# Nanobody variants against glycine cleavage system H protein

The target was the glycine cleavage system H protein from Ruthia magnifica subsp. Calyptogena magnifica.

Target sequence: MSEIRDDRQYTQTHEWILDHGDGTYTMGITDHAQALLGDMVFVELPNIDDEVSIEDEFCVVESVKAASGVYAPADLQIIKVNKALDDEPELINYSCYDDGWLVKFKSHSVDDLMNVAVYAQILD

Starting nanobody, numbered sequentially rather than by an antibody scheme: QLQLVESGGGLVQAGGSMRLSCAASRNVRVLDVGWHRQAPGKQRELVAKIFLKNIDYADSVKGRFTISRDNTKNTVYLQMNSLKVEDTAVYYCAARSPLGIESYWGQGTQVTVSS

The predicted pose of the binder on its target:
Amino acid sequence: MSEIRDDRQYTQTHEWILDHGDGTYTMGITDHAQALLGDMVFVELPNIDDEVSIEDEFCVVESVKAASGVYAPADLQIIKVNKALDDEPELINYSCYDDGWLVKFKSHSVDDLMNVAVYAQILD
Amino acid sequence: QLQLVESGGGLVQAGGSMRLSCAASRNVRVLDVGWHRQAPGKQRELVAKIFLKNIDYADSVKGRFTISRDNTKNTVYLQMNSLKVEDTAVYYCAARSPLGIESYWGQGTQVTVSS
């Protein structure tokens, strides 16, 4: 069974969103997503200050098996990227909820997210 | 167990229009949904696909066909205008969940365009 944290919310495209309460957020892919993708070999990160519209693909994660887009949960602006992933993309496999984060962003609001219980239901 | 049911096919004269429907048993907003077609003796080909706000069409149908989605009815539509005899085929709805390996297929609906 995949791990699902109860301190954050989730998208139907298998991203997690951590709300810091100040209009900023951290985002990554779930344990379910990294397990399905397998060993990460590359991450295409966006640039700081990029402005991204809701549902746009702004990041790509690539494993030995597949590449997957990462989609914006809201209109957002990128404020930080995890450059450690340039050298160590497998942090997503080992630590997807902690060291394996992808981006930090700012947004006015992020709506239509799932809590842990609802996200667990869609995994089955 | 994603289930897909196509409807709306039938016989139509060249130059006419027809709308196909694909009803899904789950939320279609997050599904990668495509219409494919297979003419007699030919390989199945992608006609149109929709995923989130992204839409793609085969060159042979651009400007004539429109794919759309109604999230409240969990249904994806293919509006086919200016139909040609070469559009005659069985049309299949196919879907895949994000990061899913499996594609789910409907049973198909026959579209026949007569001259």
């Amino acid at each position: 069974m995949s791990e699902i944290r109860d301190d954050r919310q989730y998208t139907q495209t298998h991203e997690w969103i951590l709300d810091h309460g100040d209009g900023t957020y951290t985002m990554g892919i779930t344990d379910h997503a990294q397990a399905l993708l397998g060993d990460m070999v590359f991450v295409e990160l966006p640039n700081i200050d990029d402005e991204v519209s809701i549902e746009d693909e702004f990041c790509v994660v690539e494993s030995v098996k597949a590449a997957s887009g990462v989609y914006a949960p809201a209109d957002l602006q990128i404020i930080k990227v995890n450059k450690a992933l340039d050298d160590e993309p497998e942090l997503i496999n080992y630590s997807c909820y902690d060291d394996g984060w992808l981006v930090k962003f700012k947004s006015h609001s992020v709506d239509d997210l799932m809590n842990v219980a609802v996200y667990a239901q869609i995994l089955d | 167990q994603l289930q897909l049911v196509e409807s709306g096919g039938g016989l139509v004269q060249a130059g006419g229009s027809m709308r196909l429907s694909c009803a899904a048993s789950r939320n279609v907003r997050v599904l990668d949904v495509g219409w494919h077609r297979q003419a007699p003796g030919k390989q199945r080909e992608l006609v149109a696909k929709i995923f989130l706000k992204n839409i793609d069409y085969a060159d042979s149908v651009k400007g004539r066909f429109t794919i759309s989605r109604d999230n409240t009815k969990n249904t994806v539509y293919l509006q086919m205008n200016s139909l040609k005899v070469e559009d005659t085929a069985v049309y299949y709805c196919a879907a895949r969940s994000p990061l899913g390996i499996e594609s789910y297929w409907g049973q198909g609906t026959q579209v026949t365009v007569s001259s």

Every structure and every effect on binding described here was predicted by computation, not measured.

## CDR2 and CDR1 side chains

The first design carried K53G in CDR2 and came out behind the starting nanobody in the prediction. The binder's Lys53 had formed a salt bridge with target Asp56 and a hydrogen bond to the backbone of target Ile54. It had also rested against target Glu55 and bonded to it through its own backbone. With glycine there, the nanobody could not be placed reliably on the target. A long, positively charged side chain probably suited this acidic loop, and glycine offered neither reach nor charge. The starting sequence remained the incumbent.

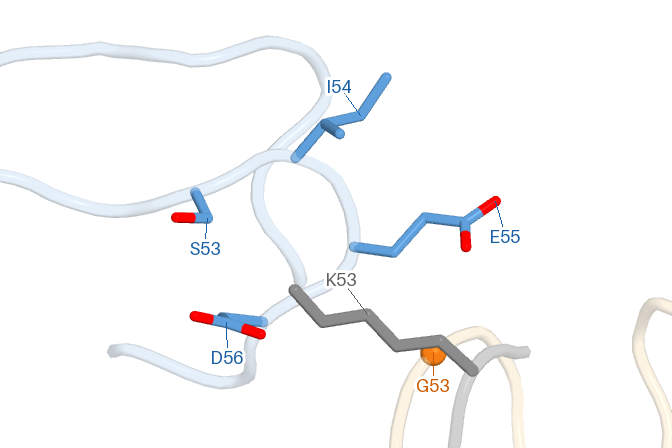
K53G beside target Ser53, Ile54, Glu55 and Asp56, with the old side chain in gray, the new residue in orange and target residues in blue. These views use one predicted model apiece and draw its polar contacts as dashes; the text counts only contacts that most of the models share.

N27T in CDR1 was paired with F51W in CDR2, and the pair came out behind the incumbent in the prediction. Binder Asn27 had made a hydrogen bond to target Gln12, while binder Phe51 had lain against target Tyr71. The modelled complex was too uncertain to show what replaced those contacts. Threonine may have been too short for the bond, or tryptophan too bulky for its site, but the two effects could not be separated.

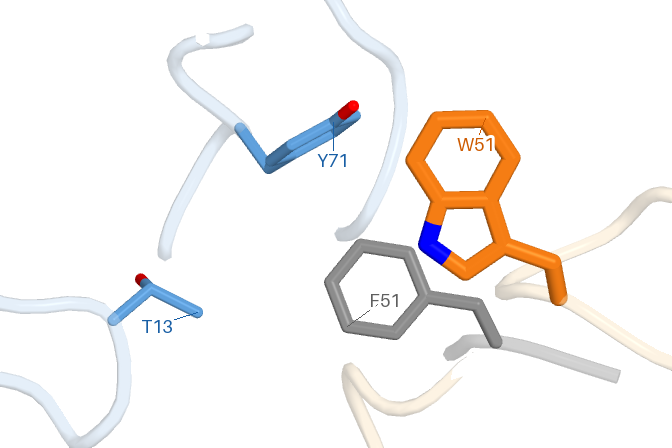
The F51W change, shown with target Thr13 and Tyr71.

With N27L alone, the design also came out behind in the prediction, and it gave no dependable binding arrangement. Leucine is close to asparagine in size but lacks the amide that had bonded to target Gln12. This suggested that polar chemistry mattered at binder position 27, and asparagine stayed.

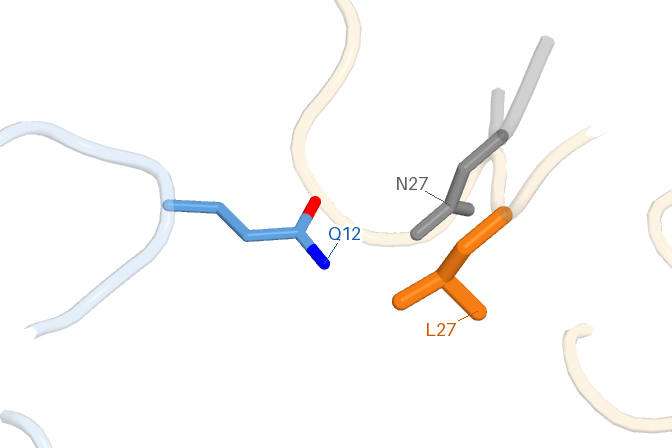
N27L next to target Gln12.

## CDR3 and the pocket around target Leu37

L99W in CDR3 came out ahead in the prediction and became the incumbent. Binder Leu99 had touched target His14, Ala33 and Leu37. Tryptophan kept these partners, extended to target Glu15, Ile29, Leu36, Val61, Ser68 and Val70, and formed a hydrogen bond to the backbone of target Thr13. The likely explanation was that the indole filled a largely hydrophobic pocket, lined by helix and strand residues, that leucine had only partly occupied.

Other binder residues adjusted too. Val30 gained contact with target Thr13 and Ile101 with target Lys65, while Arg29 exchanged its salt bridge to target Glu55 for a hydrogen bond to target Gln12.

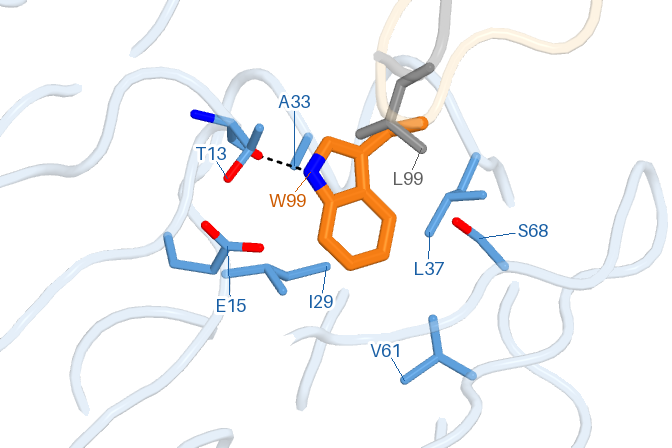
L99W among target Thr13, Glu15, Ile29, Ala33, Leu37, Val61 and Ser68.

## Around target Glu55, Tyr71 and Gln12

A design combining L52R in CDR2 with I101Q in CDR3 came out behind the Trp99 incumbent in the prediction. Binder Leu52 had sat against target Glu55 and Tyr71. Arginine kept only the tyrosine contact and, despite its charge, formed no salt bridge with the glutamate. Binder Ile101 had leaned on target Lys65, whereas glutamine only grazed that residue and target Ala66.

Binder Asn27 drew against target Gln12, but binder Arg29 and Val30 lost their contacts with it, and the backbone of binder Lys53 lost its bond to target Glu55. Both changes put a polar side chain in place of a hydrophobic one, and either could have been responsible.

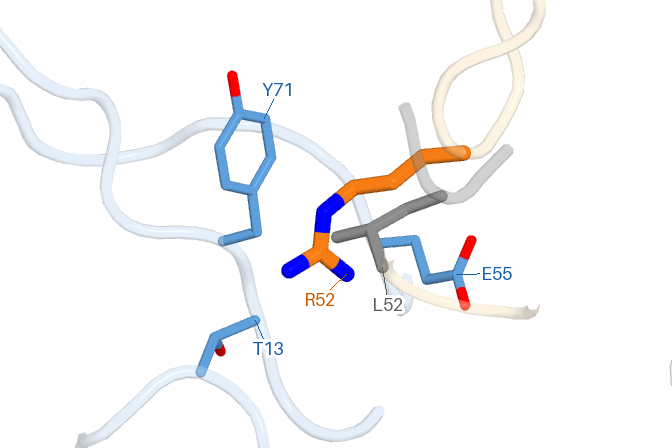
L52R with target Thr13, Glu55 and Tyr71.

In the prediction, N54L in CDR2 came out behind. Binder Asn54 had been hydrogen-bonded to the backbone of target Glu55, and leucine, unable to make that bond, merely brushed target Tyr71. Packing was also lost between binder Lys53 and target Asp56, and between binder Trp99 and target Glu15 and Val70. The asparagine seemed to help hold CDR2 against the acidic loop.

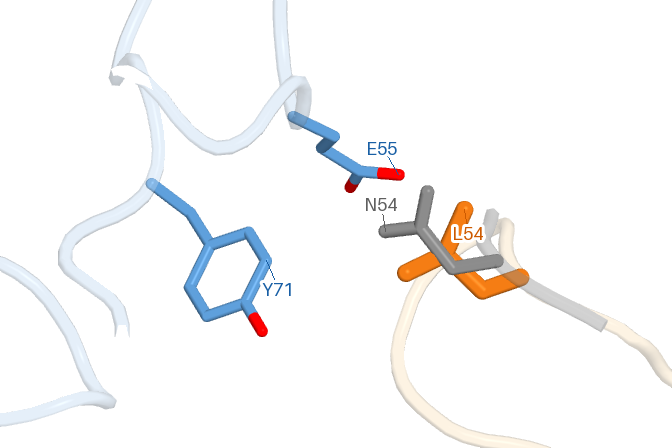
N54L near target Glu55 and Tyr71.

Changing CDR1 by V30G gave a design that came out behind in the prediction. Binder Val30 had covered target Gln12 and Thr13, whereas glycine made only a backbone hydrogen bond to Gln12. The surroundings rearranged: binder Phe51 and Leu52 met target Thr13, and binder Arg29 switched from target Gln12 back to a salt bridge with target Glu55. Meanwhile binder Lys53 lost its packing against target Asp56, and binder Asn54 its bond to the target backbone. The new contacts apparently did not make up for those lost, and the incumbent was unchanged.

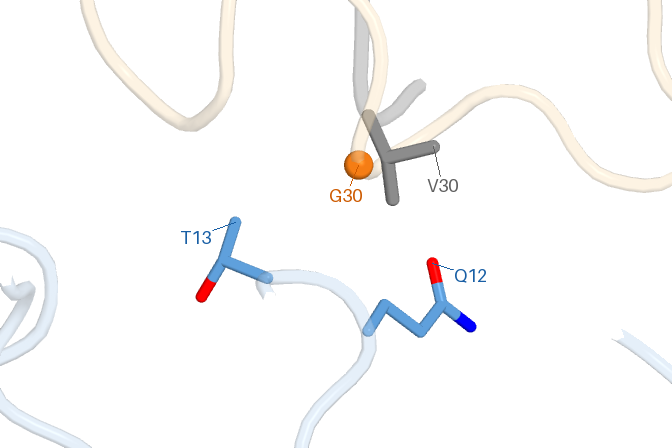
V30G alongside target Gln12 and Thr13.

F51V in CDR2 came out ahead in the prediction and was carried forward with Trp99. Valine lay against target Tyr71 just as phenylalanine had, and the only other difference was that binder Trp99 no longer touched target Glu15. The contacts did not explain the gain. A smaller side chain may have fitted more easily beside the tyrosine, and an aromatic ring was evidently not needed to make that contact.

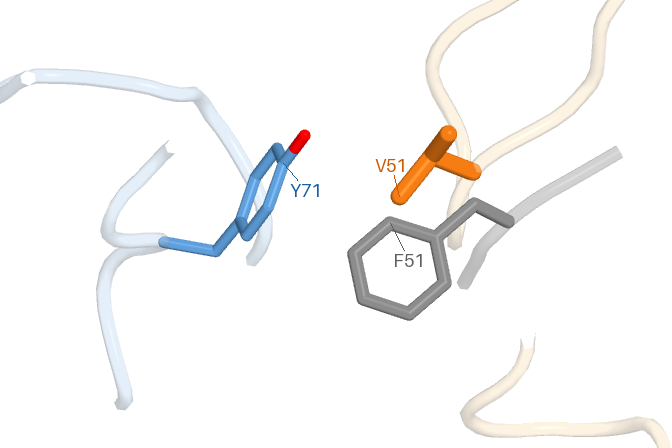
F51V beside target Tyr71.

## CDR3 and its supporting contacts

When V51L in CDR2 was combined with R96Y in CDR3, the design came out far behind in the prediction. Binder Val51 had contacted target Tyr71, and binder Arg96 had made hydrogen bonds to target Ser68 and the backbone of target Ala67. No trustworthy placement emerged for the variant. Tyrosine cannot reproduce the flexible reach and multiple hydrogen-bond donors of arginine, which offered one explanation. Leucine at position 51 might also have fitted poorly, and neither change was tried alone.

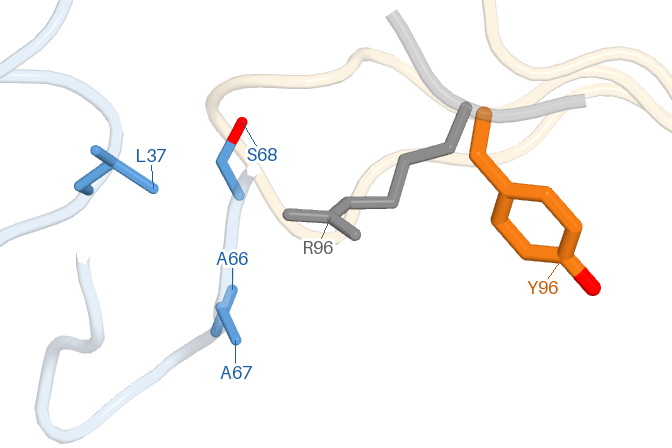
The R96Y change with target Leu37, Ala66, Ala67 and Ser68.

I101P in CDR3 likewise came out far behind the incumbent in the prediction. Binder Ile101 had by then been nestled against target Leu37, Lys65 and Ala66, while proline made only a glancing contact with target Leu36. Binder Pro98 also came away from target Thr13, although binder Asn54 gained contact with target Tyr71. Besides removing hydrophobic surface, proline restricts the backbone, so it may have distorted the loop that carried Trp99.

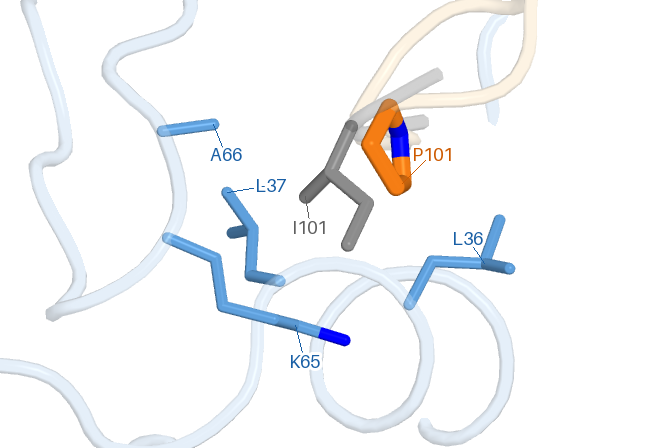
I101P among target Leu36, Leu37, Lys65 and Ala66.

The design with R29T in CDR1 came out far behind in the prediction. In the incumbent, binder Arg29 had been hydrogen-bonded to target Gln12, and with threonine the nanobody's position became uncertain. Arginine had reached either Gln12 or Glu55 of the target in earlier designs, and a short, uncharged side chain probably could not fill either role.

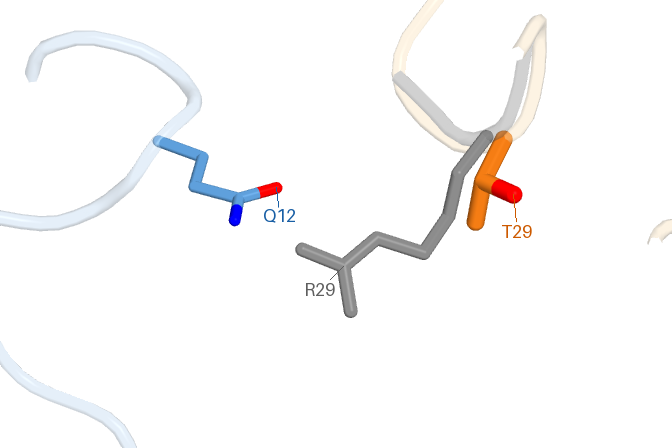
R29T close to target Gln12.

W99L restored the starting residue in CDR3 and came out far behind in the prediction. Binder Trp99 had occupied the pocket, bonded to the backbone of target Thr13 and shared a main-chain hydrogen bond with target Leu37. The leucine variant could not be modelled on the target with confidence, which supported the idea that the pocket needed a large side chain. Leucine had made defined contacts in the starting design, which differed only in having Phe51, so the benefit of Val51 may have depended on a well-filled pocket.

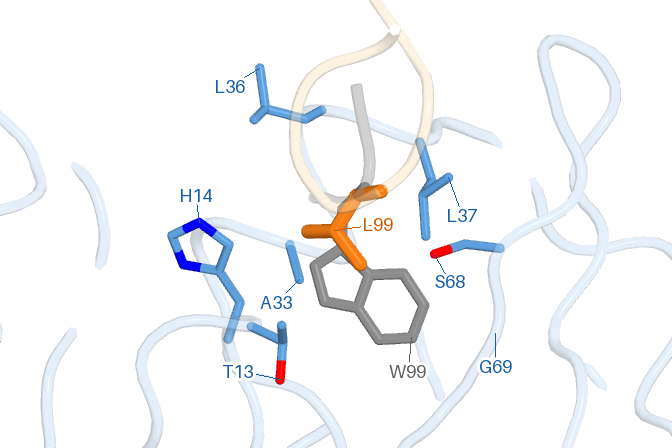
W99L with target Thr13, His14, Ala33, Leu36, Leu37, Ser68 and Gly69.

The adjacent CDR3 changes W99Y and G100E together came out ahead in the prediction, and both joined Val51 in the incumbent. Binder Tyr99 kept the tryptophan's packing partners. It gave up the hydrogen bonds to the backbone of target Thr13 and Leu37, but touched target Glu15 and formed a hydrogen bond with it. Binder Glu100 settled against target Leu36, which glycine had hardly reached.

A phenol ring plausibly suited a hydrophobic pocket with a carboxylate in its lining, and the glutamate's methylene groups may have added useful surface against the leucine. The gain could not be assigned to either change alone.

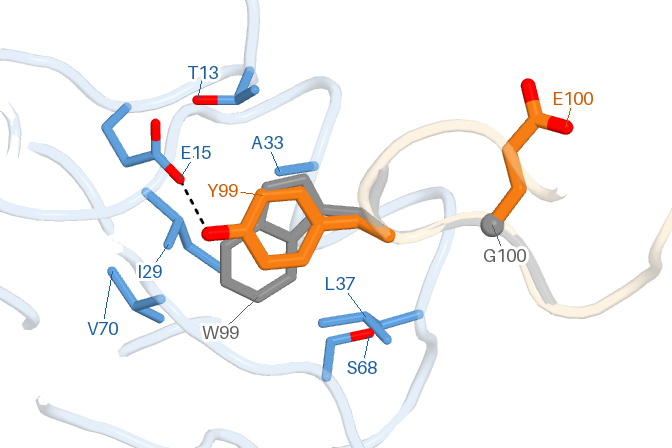
W99Y and G100E with target Thr13, Glu15, Ile29, Ala33, Leu37, Ser68 and Val70.

## Side-chain fit across the three loops

V30A in CDR1 came out behind the new incumbent in the prediction. Alanine still touched target Gln12 but lost the valine's contact with target Thr13. The hydrogen bond from binder Asn27 to target Gln12 disappeared, as did the packing of binder Lys53 against target Asp56. Taken with the glycine variant, this suggested that position 30 needed the bulk of valine to span both target loop residues.

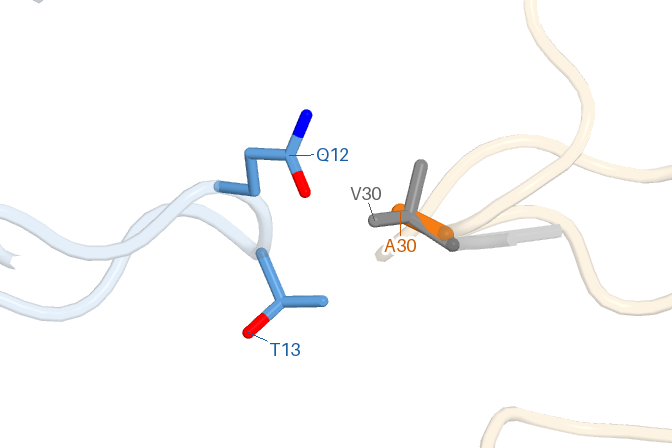
V30A next to target Gln12 and Thr13.

With L52I in CDR2, the design came out far behind in the prediction. Isoleucine contacted target Glu55 and Tyr71 as leucine had, so its own partners did not account for the drop. The losses lay elsewhere: binder Lys53 and Asn54 both lost their hydrogen bonds with target Glu55, and binder Ile101 parted from target Leu37. Isoleucine branches closer to the backbone than leucine does, which may have pushed the neighbouring CDR2 residues out of position.

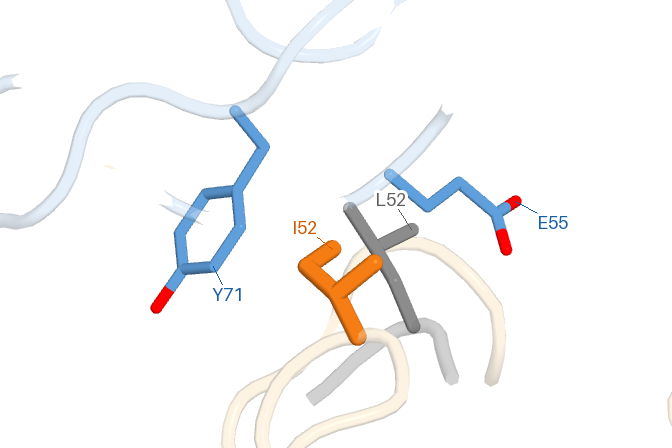
L52I with target Glu55 and Tyr71.

Y99F in CDR3 came out behind in the prediction, so tyrosine was retained. Phenylalanine kept most of the pocket contacts and made a hydrogen bond from its backbone to target Ser68. However, it lost contact with target Glu15 and Val70, including the hydrogen bond to the glutamate. Because the two side chains differ only by a hydroxyl, the result pointed to that group, probably through its bond to target Glu15, as a contributor to predicted binding.

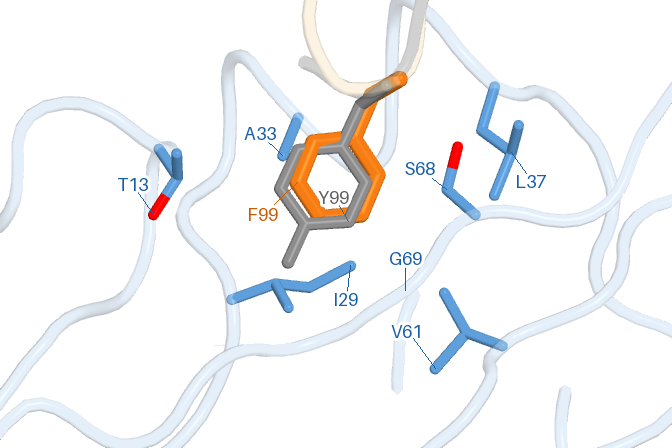
Y99F among target Thr13, Ile29, Ala33, Leu37, Val61, Ser68 and Gly69.

## The whole interface

The best design overall differed from the start by F51V, L99Y and G100E. It came out far ahead of the starting nanobody in the prediction, and its interface was modelled with confidence.

Final sequence: QLQLVESGGGLVQAGGSMRLSCAASRNVRVLDVGWHRQAPGKQRELVAKIVLKNIDYADSVKGRFTISRDNTKNTVYLQMNSLKVEDTAVYYCAARSPYEIESYWGQGTQVTVSS

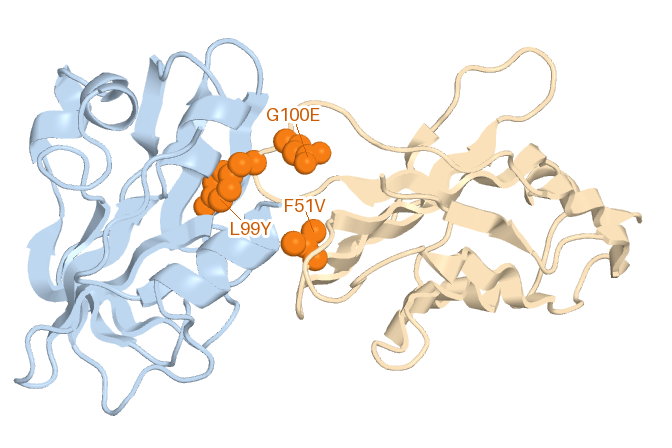
The final complex, with the target in pale blue, the binder in pale orange and the side chains changed by F51V, L99Y and G100E as orange spheres.

In CDR3, the predictions favored a large aromatic residue with a hydrogen-bond donor at binder position 99, filling the pocket lined by target His14, Ile29, Ala33, Leu36, Leu37, Val61 and Val70. Tryptophan was preferred to leucine, and tyrosine, which bonded to target Glu15, to phenylalanine. The best combination tried was Tyr99 with Glu100, next to a hydrophobic Ile101 against target Leu37 and Lys65.

In CDR2, they favored a compact Val51 beside target Tyr71, at least with the pocket filled, and leucine at position 52. The positive charge of binder Lys53 and the amide of binder Asn54 suited the target's acidic loop from Ile54 to Asp56. In CDR1, they favored a polar Asn27 for target Gln12, a long, charged Arg29, which paired with target Glu55 in the final model, and Val30 across target Gln12 and Thr13.

The predictions argued against shortening binder residues 29, 30 or 53, replacing Asn27 or Asn54 with leucine, or placing proline at 101 or isoleucine at 52. Threonine at 27, tryptophan or leucine at 51, arginine at 52, tyrosine at 96 and glutamine at 101 appeared only in paired changes that came out behind, so the case against each was less certain.